# Designing a minibinder for a greasy sheet with a charged rim

This site on the thiamine biosynthesis protein ThiS, from Thermoprotei, poses a mixed chemical problem. Its strands expose isoleucine, methionine and valine side chains, while the surrounding loops are rich in acidic groups. A binder has to cover the nonpolar surface without stranding charges away from water.

The ThiS sequence: MVIVRIIDESIKEVNLECSNKSSVNLHKLIEILELNNDIEYMVISDGKVLDESEDICRYKKVIVTVLAEGG

The starting minibinder, 87 residues long: ERFSADRPLTSAEAREVQEKLLESMGPDTDVAVVARNGRLDVEIDSKNSETVITETGDDEVVINAPDGTTFIFRLVDGRTAAEYEKN

Backbone model:
């Protein structure tokens, strides 16, 4: 289970259920949480920006924030 | 090292500034500065419960990082402008 803190128009937290059979990268996370595909997001954990292919289920908590709007 | 923009950052600049901010704050601190709803918001999550000292104004956030880098974020046209300098 991963705590996902999304900083968008509002700030919200979601507990993401993680399967030991699949990974969740940024693209999949956007689909699961129904985030806006037109927005560039980045994922932060452990003092670094995670690569888009990184499995977020490896972390206990992540922050998802907007990289740039309309840019 | 030094960076300064008095206009909204490009996506590449925003990523570079965010990466530098995280590097300067250290591996135990996750921090994000976000322009939303006509203001700058700062989210800080530190594993060591250390208090990060930030100074905020109406349209400005100042972060003094442990490695000696000073970050200044400003709101320009509803978007983030930034500068930093390591002393």
């Amino acid at each position: 289970m991963v705590i996902v803190r999304i900083i968008d128009e509002s700030i919200k937290e979601v507990n993401l259920e993680c399967s030991n059979k699949s990974s969740v990268n940024l693209h999949k996370l956007i689909e699961i949480l129904e985030l806006n595909n037109d927005i560039e997001y980045m994922v932060i954990s452990d003092g670094k920006v995670l690569d888009e292919s990184e499995d977020i289920c490896r972390y206990k908590k992540v922050i998802v924030t907007v990289l740039a709007e309309g840019g | 090292e030094r960076f300064s923009a008095d206009r909204p950052l490009t996506s590449a600049e925003a990523r570079e500034v965010q990466e530098k901010l995280l590097e300067s704050m250290g591996p135990d601190t996750d921090v994000a500065v976000v322009a939303r709803n006509g203001r700058l918001d700062v989210e800080i999550d530190s594993k060591n419960s250390e208090t990060v000292i930030t100074e905020t104004g109406d349209d400005e956030v100042v972060i003094n990082a442990p490695d000696g880098t000073t970050f200044i974020f400003r709101l320009v046209d509803g978007r983030t402008a930034a500068e930093y300098e390591k002393n």

The binder's first helix lies across target Met42, Ile44, Val49 and Leu67. Its strands meet target Ile7, Ile11 and Thr65, and salt bridges reach target Arg5, Asp46 and Lys61. All structures and outcomes here are computed from models of the interface, not measured. Each design alters the working design, the best one so far, and its changes are kept only if it ranks higher.

## R15N + R36F

Binder Arg15, in the helix, rests on target Leu67. Binder Arg36, in a loop, touches target Ile11 and hydrogen-bonds to the Glu9 backbone. Replacing both is predicted to impair binding. Asn15 contacts target Met42 instead, and Phe36 lies against target Asp8 and Glu9 without the hydrogen bond. A nonpolar ring may suit that acidic loop poorly, though either change could be responsible.

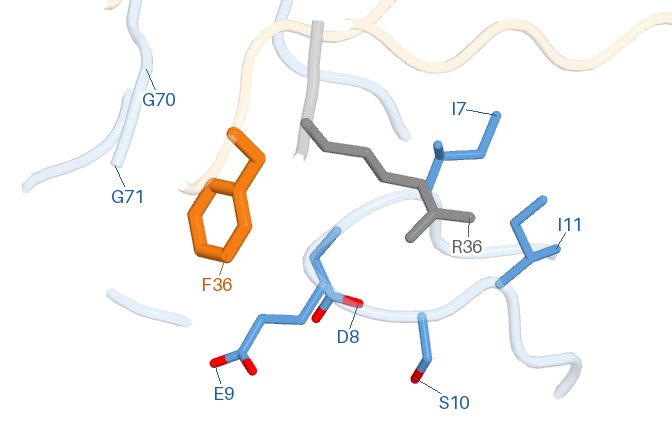
R36F near target Asp8, Glu9 and Ile11, with the old side chain gray, the new one orange and target residues blue. In every panel, a dashed line is a polar contact in that particular model; only those that persist from model to model count as bonds in the text.

## Q18L + L22I + P27K

In the binder's helix, Gln18 covers target Met42 and Ile44, while Leu22 meets target Ile44 and Gly47 through Val49. Loop residue Pro27 only grazes target Asp46 and Gly47. This design ranks worse. Leu18 keeps only Met42, Ile22 loses Val49, and Lys27 stays peripheral. Isoleucine branches close to the backbone and may fit this helix less well, but the changes are not separated here.

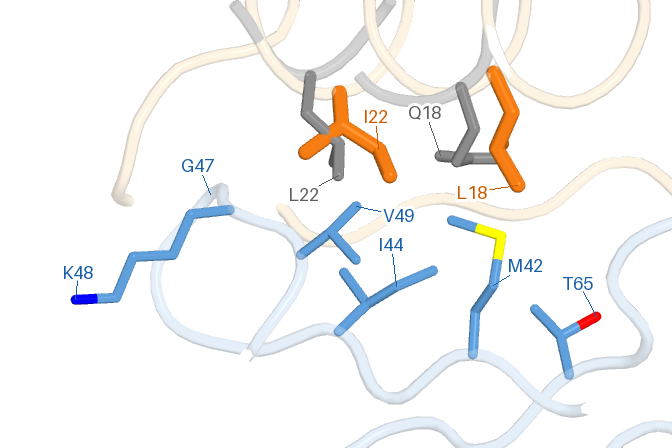
L22I and Q18L facing target Met42, Ile44 and Val49.

## S11N + R15S

Both changes fall in the binder's helix, where Ser11 hydrogen-bonds to target Glu40 and Arg15 leans on target Leu67. Predicted binding is reduced. Neither Asn11 nor Ser15 does more than brush the target, so this end of the helix probably loses some of its hold.

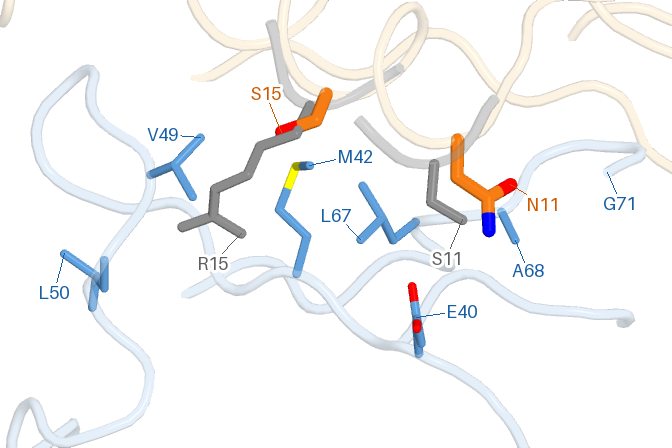
S11N and R15S near target Glu40, Met42 and Leu67.

## A14T + P27L + D30R

Binder Ala14 touches target Leu67 from the helix, and Pro27 skims the target's Asp46–Gly47 turn. Binder Asp30, on a strand, hydrogen-bonds to that turn's backbone and contacts target Ile44 and Ser45. The design ranks lower. Thr14 keeps Leu67, Leu27 makes a backbone bond to Gly47, and Arg30 forms a salt bridge with Asp46. That bridge may be poor compensation for aspartate's close fit against the turn.

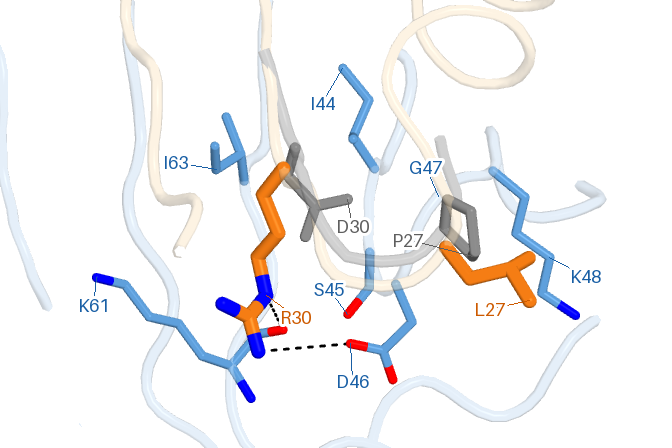
D30R and P27L around target Ser45, Asp46 and Gly47.

## A14L + A32V + R36E

The binder's Ala14 sits on target Leu67, its strand residue Ala32 on target Thr65, and its Arg36 on target Glu9 and Ile11. Predicted binding is essentially unchanged. Leu14 and Val32 keep the same partners, apparently gaining little from their bulk. Glu36 hardly reaches target Asp8 and Glu9, as might be expected of like charges.

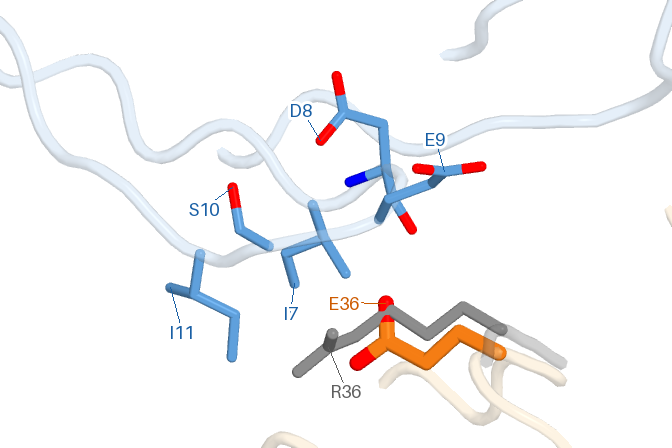
R36E beside target Asp8, Glu9 and Ile11.

## D30T + E43Q

Two acidic residues on the binder's strands become neutral. Asp30 holds the target's Asp46–Gly47 backbone, while Glu43 pairs with target Arg5 and lies over Ile7 and Ile11. The result ranks worse. Thr30 retains the bond to Gly47 but not to Asp46, and Gln43 keeps only Ile7. Binder Lys47 also loses its bridge to target Asp46. The thinner polar network is a plausible cause.

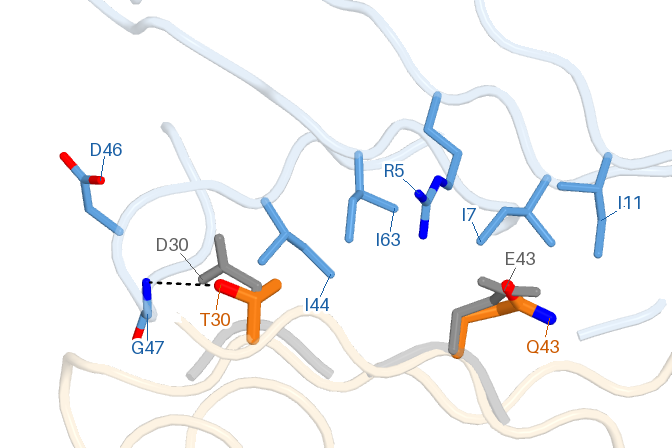
D30T and E43Q with target Arg5, Ile7, Asp46 and Gly47.

## R15S + L22N + E43I

Binder Arg15 covers target Leu67, binder Leu22 nestles beside target Ile44, and binder Glu43 bridges to target Arg5. Together these changes are predicted to impair binding. The model cannot place this design reliably, so its contacts are unknown. Putting small polar residues over a nonpolar surface is one possible explanation.

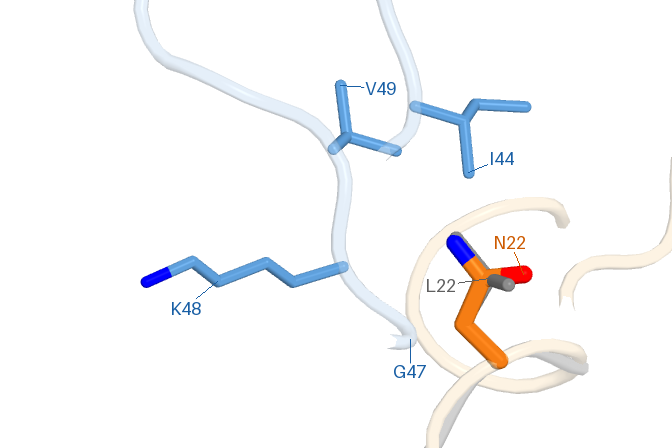
L22N with target Ile44, Gly47, Lys48 and Val49.

## S11N + R79Y

Binder Ser11 bonds to target Glu40, and Arg79, on a late binder strand, just reaches target Glu69 and Gly71. The ranking hardly moves. Asn11 keeps the Glu40 bond and adds target Leu67, while Tyr79 settles against Glu69. Since asparagine is tolerated here, R15S looks the likelier source of the loss in S11N + R15S.

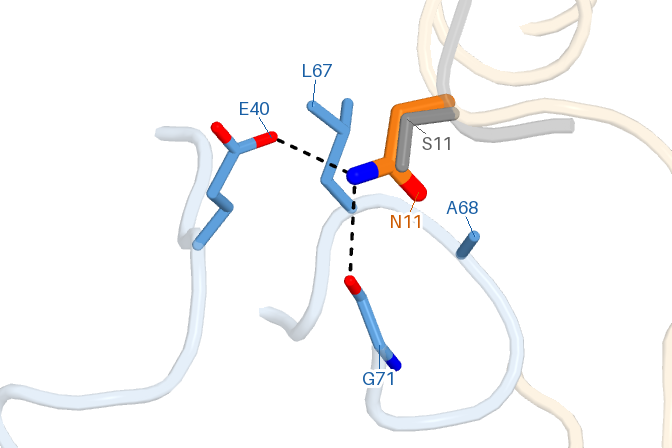
S11N near target Glu40 and Leu67.

## Q18V + K47S

Binder Gln18 spans target Met42 and Ile44, and the binder's loop residue Lys47 pairs with target Asp46. This design ranks about the same. Val18 reaches only Met42, and Ser47 has no stable partner. The salt bridge seems dispensable, perhaps because water competes well for charges at the rim.

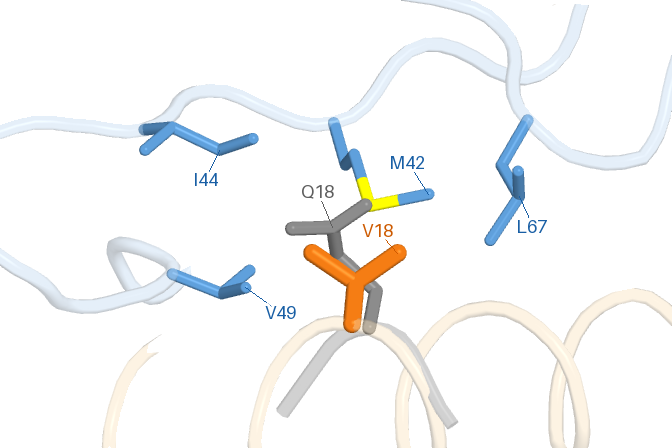
Q18V facing target Met42 and Ile44.

## R15N + D30K + N37K

Binder Arg15 contacts target Leu67, while binder Asp30 and Asn37 hydrogen-bond to the target backbone, at Asp46–Gly47 and Glu9 respectively. Predicted binding is sharply reduced, and no dependable arrangement of the complex emerges. Lysine's side chain cannot accept hydrogen bonds as aspartate's does, which may matter at position 30, but all three changes could contribute.

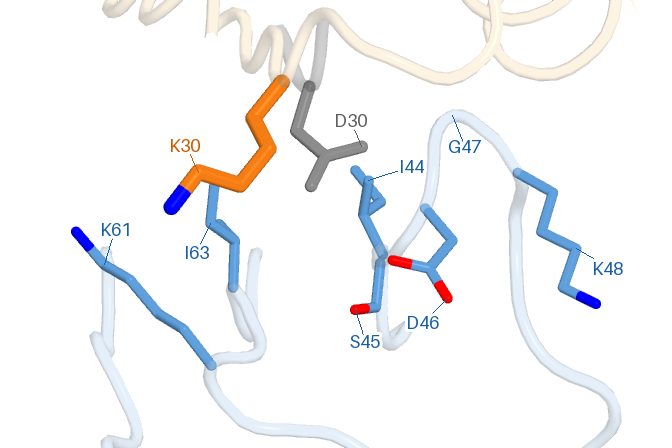
D30K, laid onto the earlier design's pose, near target Asp46, Gly47 and Lys61.

## G26F + R79Q

The binder's loop residue Gly26 lightly touches target Gly47, and its Arg79 is similarly marginal at target Glu69 and Gly71. Predicted binding stays about level. Phe26 finds no lasting contact and Gln79 remains at the fringe. Elsewhere, binder Ala35 gains a backbone bond to target Val66 while binder Lys47 loses its salt bridge, so small gains and losses may cancel.

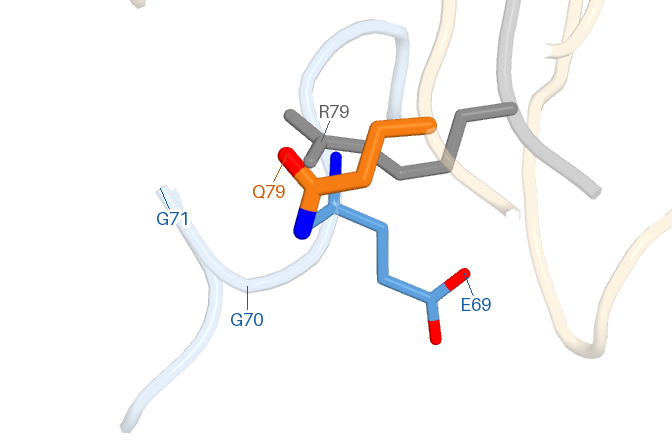
R79Q beside target Glu69, Gly70 and Gly71.

## Q18L + P27K

Binder Gln18 lies on target Met42 and Ile44, with binder Pro27 at the edge of the target's Asp46–Gly47 turn. The design ranks alongside the working design. Leu18 covers both of glutamine's partners plus target Val49, and Lys27 remains marginal. This pair ranks worse when L22I accompanies it, which points to a preference for leucine's shape at position 22.

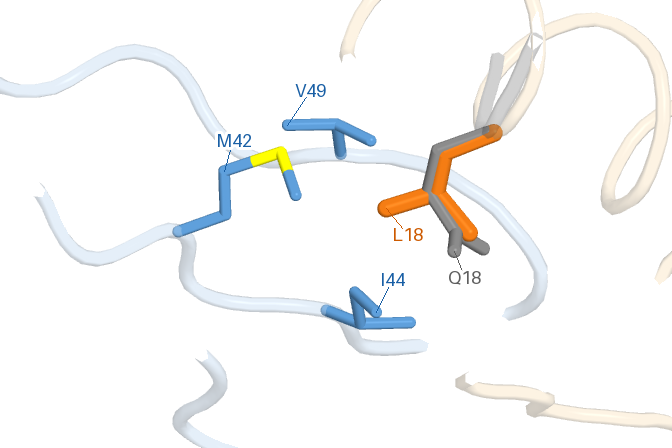
Q18L against target Met42, Ile44 and Val49.

## Q18L + R39K

The change at binder Gln18, over target Met42 and Ile44, now comes with one at Arg39, a binder loop residue with no steady partner. Predicted binding is about the same. Leu18 again reaches target Val49, but binder Leu22 lets go of it, so the packing may simply be redistributed.

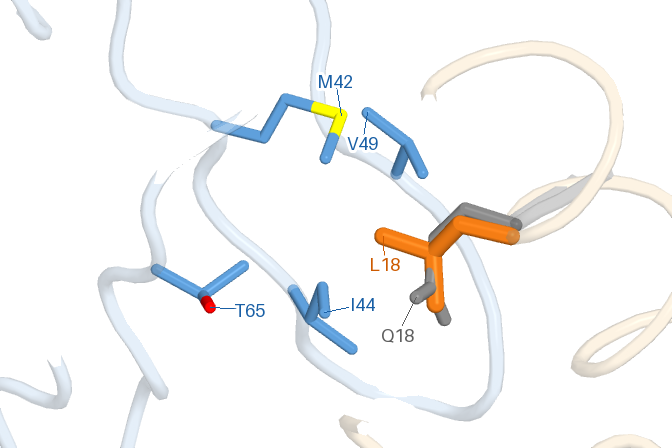
Q18L with target Met42, Ile44, Val49 and Thr65.

## A14K + E43Y

Binder Ala14 touches only target Leu67. Binder Glu43 bridges to target Arg5 while lying across Ile7 and Ile11. Predicted binding is improved, and this becomes the working design.

Lys14 keeps Leu67, hydrogen-bonds to the target's Val66 backbone and forms a salt bridge with target Glu69. Tyr43 gives up the Arg5 bridge but still covers both isoleucines. Lysine's reach and charge plausibly suit the acidic tail of ThiS, and a ring may suit the isoleucines better than a carboxylate does. Neither change can be credited alone.

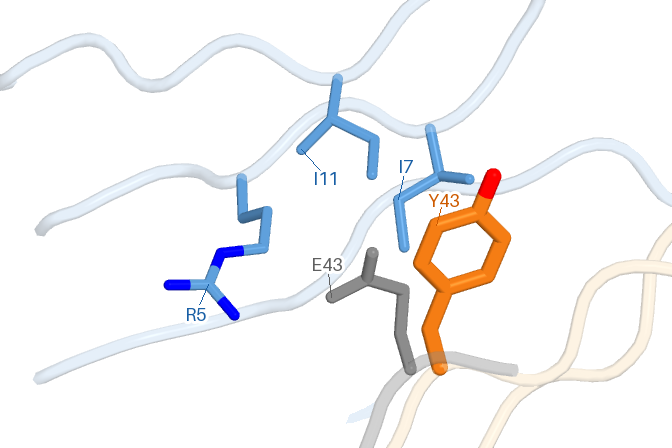
E43Y over target Arg5, Ile7 and Ile11.

## S4R + E55V + E60P

Binder Ser4 and Glu55 lie in strands and Glu60 in a loop, none in steady contact with ThiS. The design ranks higher, and all three changes carry forward. The new residues make no steady contact either, so direct interactions do not explain the gain. Elsewhere, binder Tyr43 gains a hydrogen bond to target Arg5 while leaving Ile11, and binder Arg15 reaches target Met42. A less negative charge or a subtly altered fold might be involved.

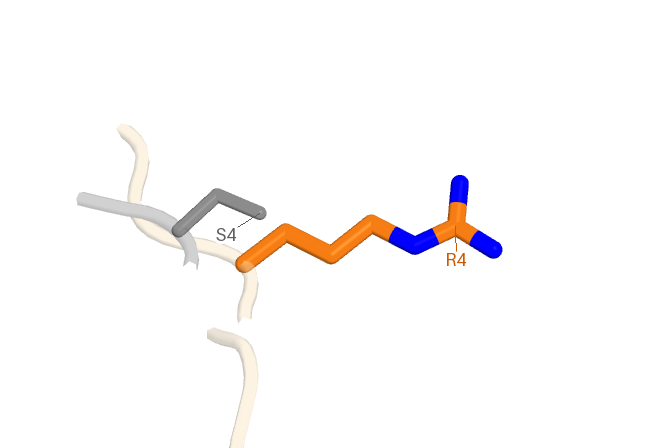
S4R, with no target residue close enough to be drawn.

## E19K + E23K + D41L

In the binder's helix, Glu19 rests on target Val49 and Glu23 grazes target Gly47. Its strand residue Asp41 has no stable contact. These changes are predicted to improve binding and join the working design.

The lysines keep the same contacts, and Leu41 just brushes target Ile7 and Asp8. Binder Arg15 gains a bridge to target Glu52, binder Asp30 reaches target Ile63, and binder Tyr43 recovers target Ile11. Shedding negative charge may ease the approach to an acidic target.

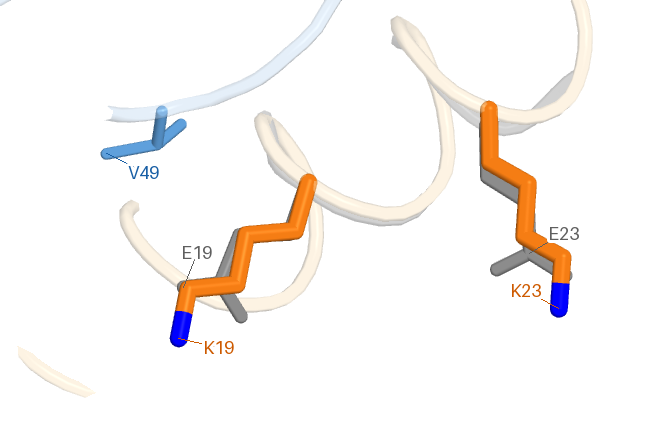
E19K and E23K near target Val49.

## Q18L + T80I

Binder Gln18 still covers target Met42 and Ile44. Thr80, on a binder strand, hydrogen-bonds to target Glu69 through both backbone and side chain. The ranking is effectively unchanged, so neither change is kept. Leu18 holds the same partners, but Ile80 disengages and binder Lys14 loses its bridge to Glu69. New packing by binder Ala32 and Val34 on target Ile7 may offset those losses.

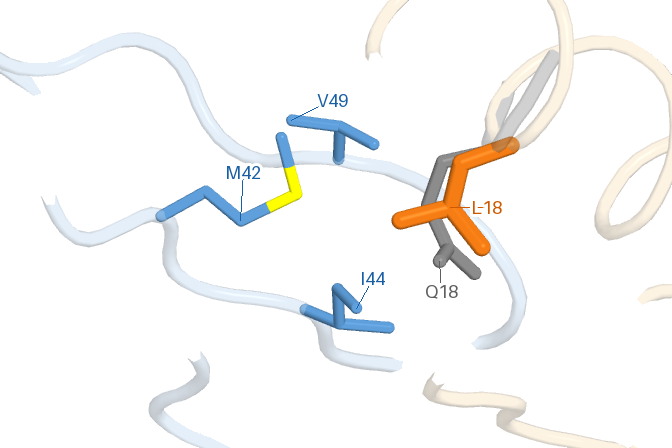
Q18L beside target Met42, Ile44 and Val49.

## S11L + P27Y + V34Y

Binder Ser11 bonds to target Glu40, binder Pro27 skims the target's Asp46–Gly47 turn, and the binder's strand residue Val34 now sits on target Val66. This design ranks far lower. Leu11 trades its hydrogen bond for contact with target Leu67 and Ala68, and Tyr27 makes a backbone bond to Gly47. Tyr34 meets target Ile7 and Asp8, bonding to the latter's backbone. These contacts do not account for so large a drop, though crowding by tyrosine is conceivable.

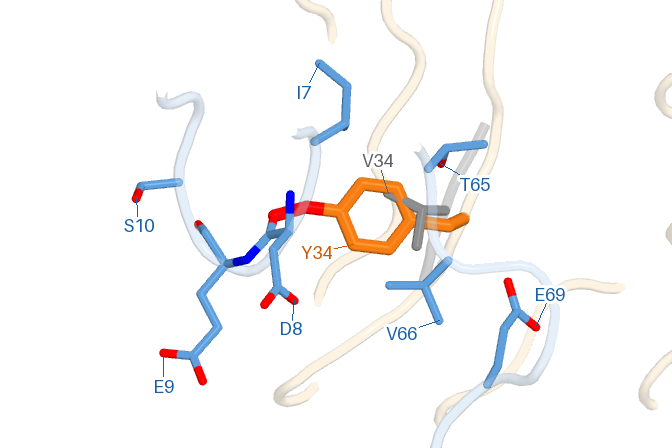
V34Y among target Ile7, Asp8 and Val66.

## Q18L + R39P

Binder Gln18 contacts target Met42 and Ile44, and in the current working design binder Arg39 hydrogen-bonds to the target's Glu9 backbone. The design ranks better, and both changes are kept. Leu18 has the same partners, Pro39 has none, and binder Ala32 and Val34 close onto target Ile7. Q18L brings no gain in its other combinations, so proline may help by shaping the loop, alone or together with leucine.

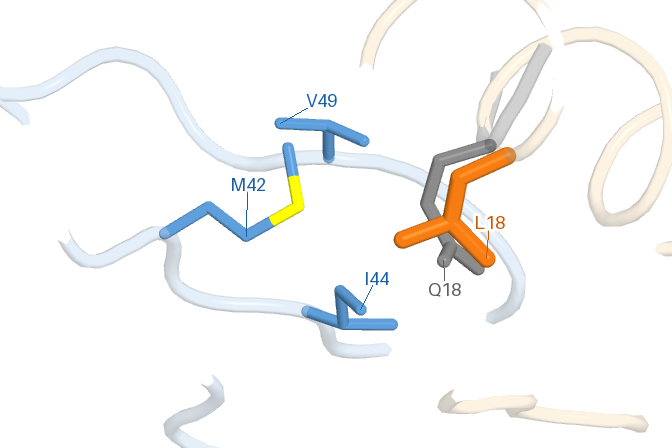
Q18L over target Met42, Ile44 and Val49.

## The final design

That last design is the best overall. It carries S4R + A14K + Q18L + E19K + E23K + R39P + D41L + E43Y + E55V + E60P, ranks far better than the start and has a confidently predicted interface.

Its sequence: ERFRADRPLTSAEKREVLKKLLKSMGPDTDVAVVARNGPLLVYIDSKNSETVITVTGDDPVVINAPDGTTFIFRLVDGRTAAEYEKN

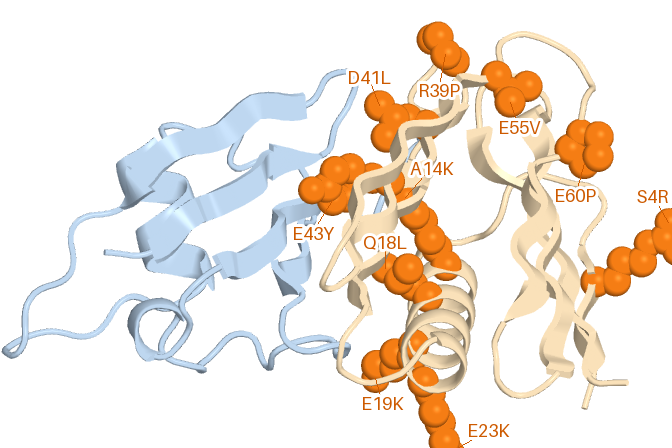
The final complex, with ThiS pale blue, the binder pale orange and side chains that differ from the start as orange spheres.

## What ThiS wants from a binder

The predictions favor nonpolar cover for the target's strands. Binder Leu18 and Leu22 share the patch around target Met42 and Ile44. Position 18 also tolerates glutamine or valine, whereas position 22 appears to prefer leucine. The long side chain of binder Arg15 spans target Met42 and Leu67, and binder Tyr43 covers target Ile7, Ile11 and Ile63 while hydrogen-bonding to Arg5. Compact residues at binder positions 32 and 34 complete the packing on Ile7.

At the rim, they favor aspartate at binder position 30 against the target's Asp46–Gly47 backbone, with Lys14 and Thr80 directed at target Glu69. The final model also pairs binder Arg36 with target Asp8 and Glu9, and binder Asp45 and Glu50 with target Lys61 and Arg5, respectively. Where an acidic residue has no such polar partner, a neutral or positive one tends to accompany better rankings.

The predictions argue against shortening binder Arg15 or replacing Leu22 or Asp30, since every design that does so ranks lower, although always with other changes present. They also disfavor adding bulk at positions 11, 27 and 34 together, even though the larger residues make new contacts.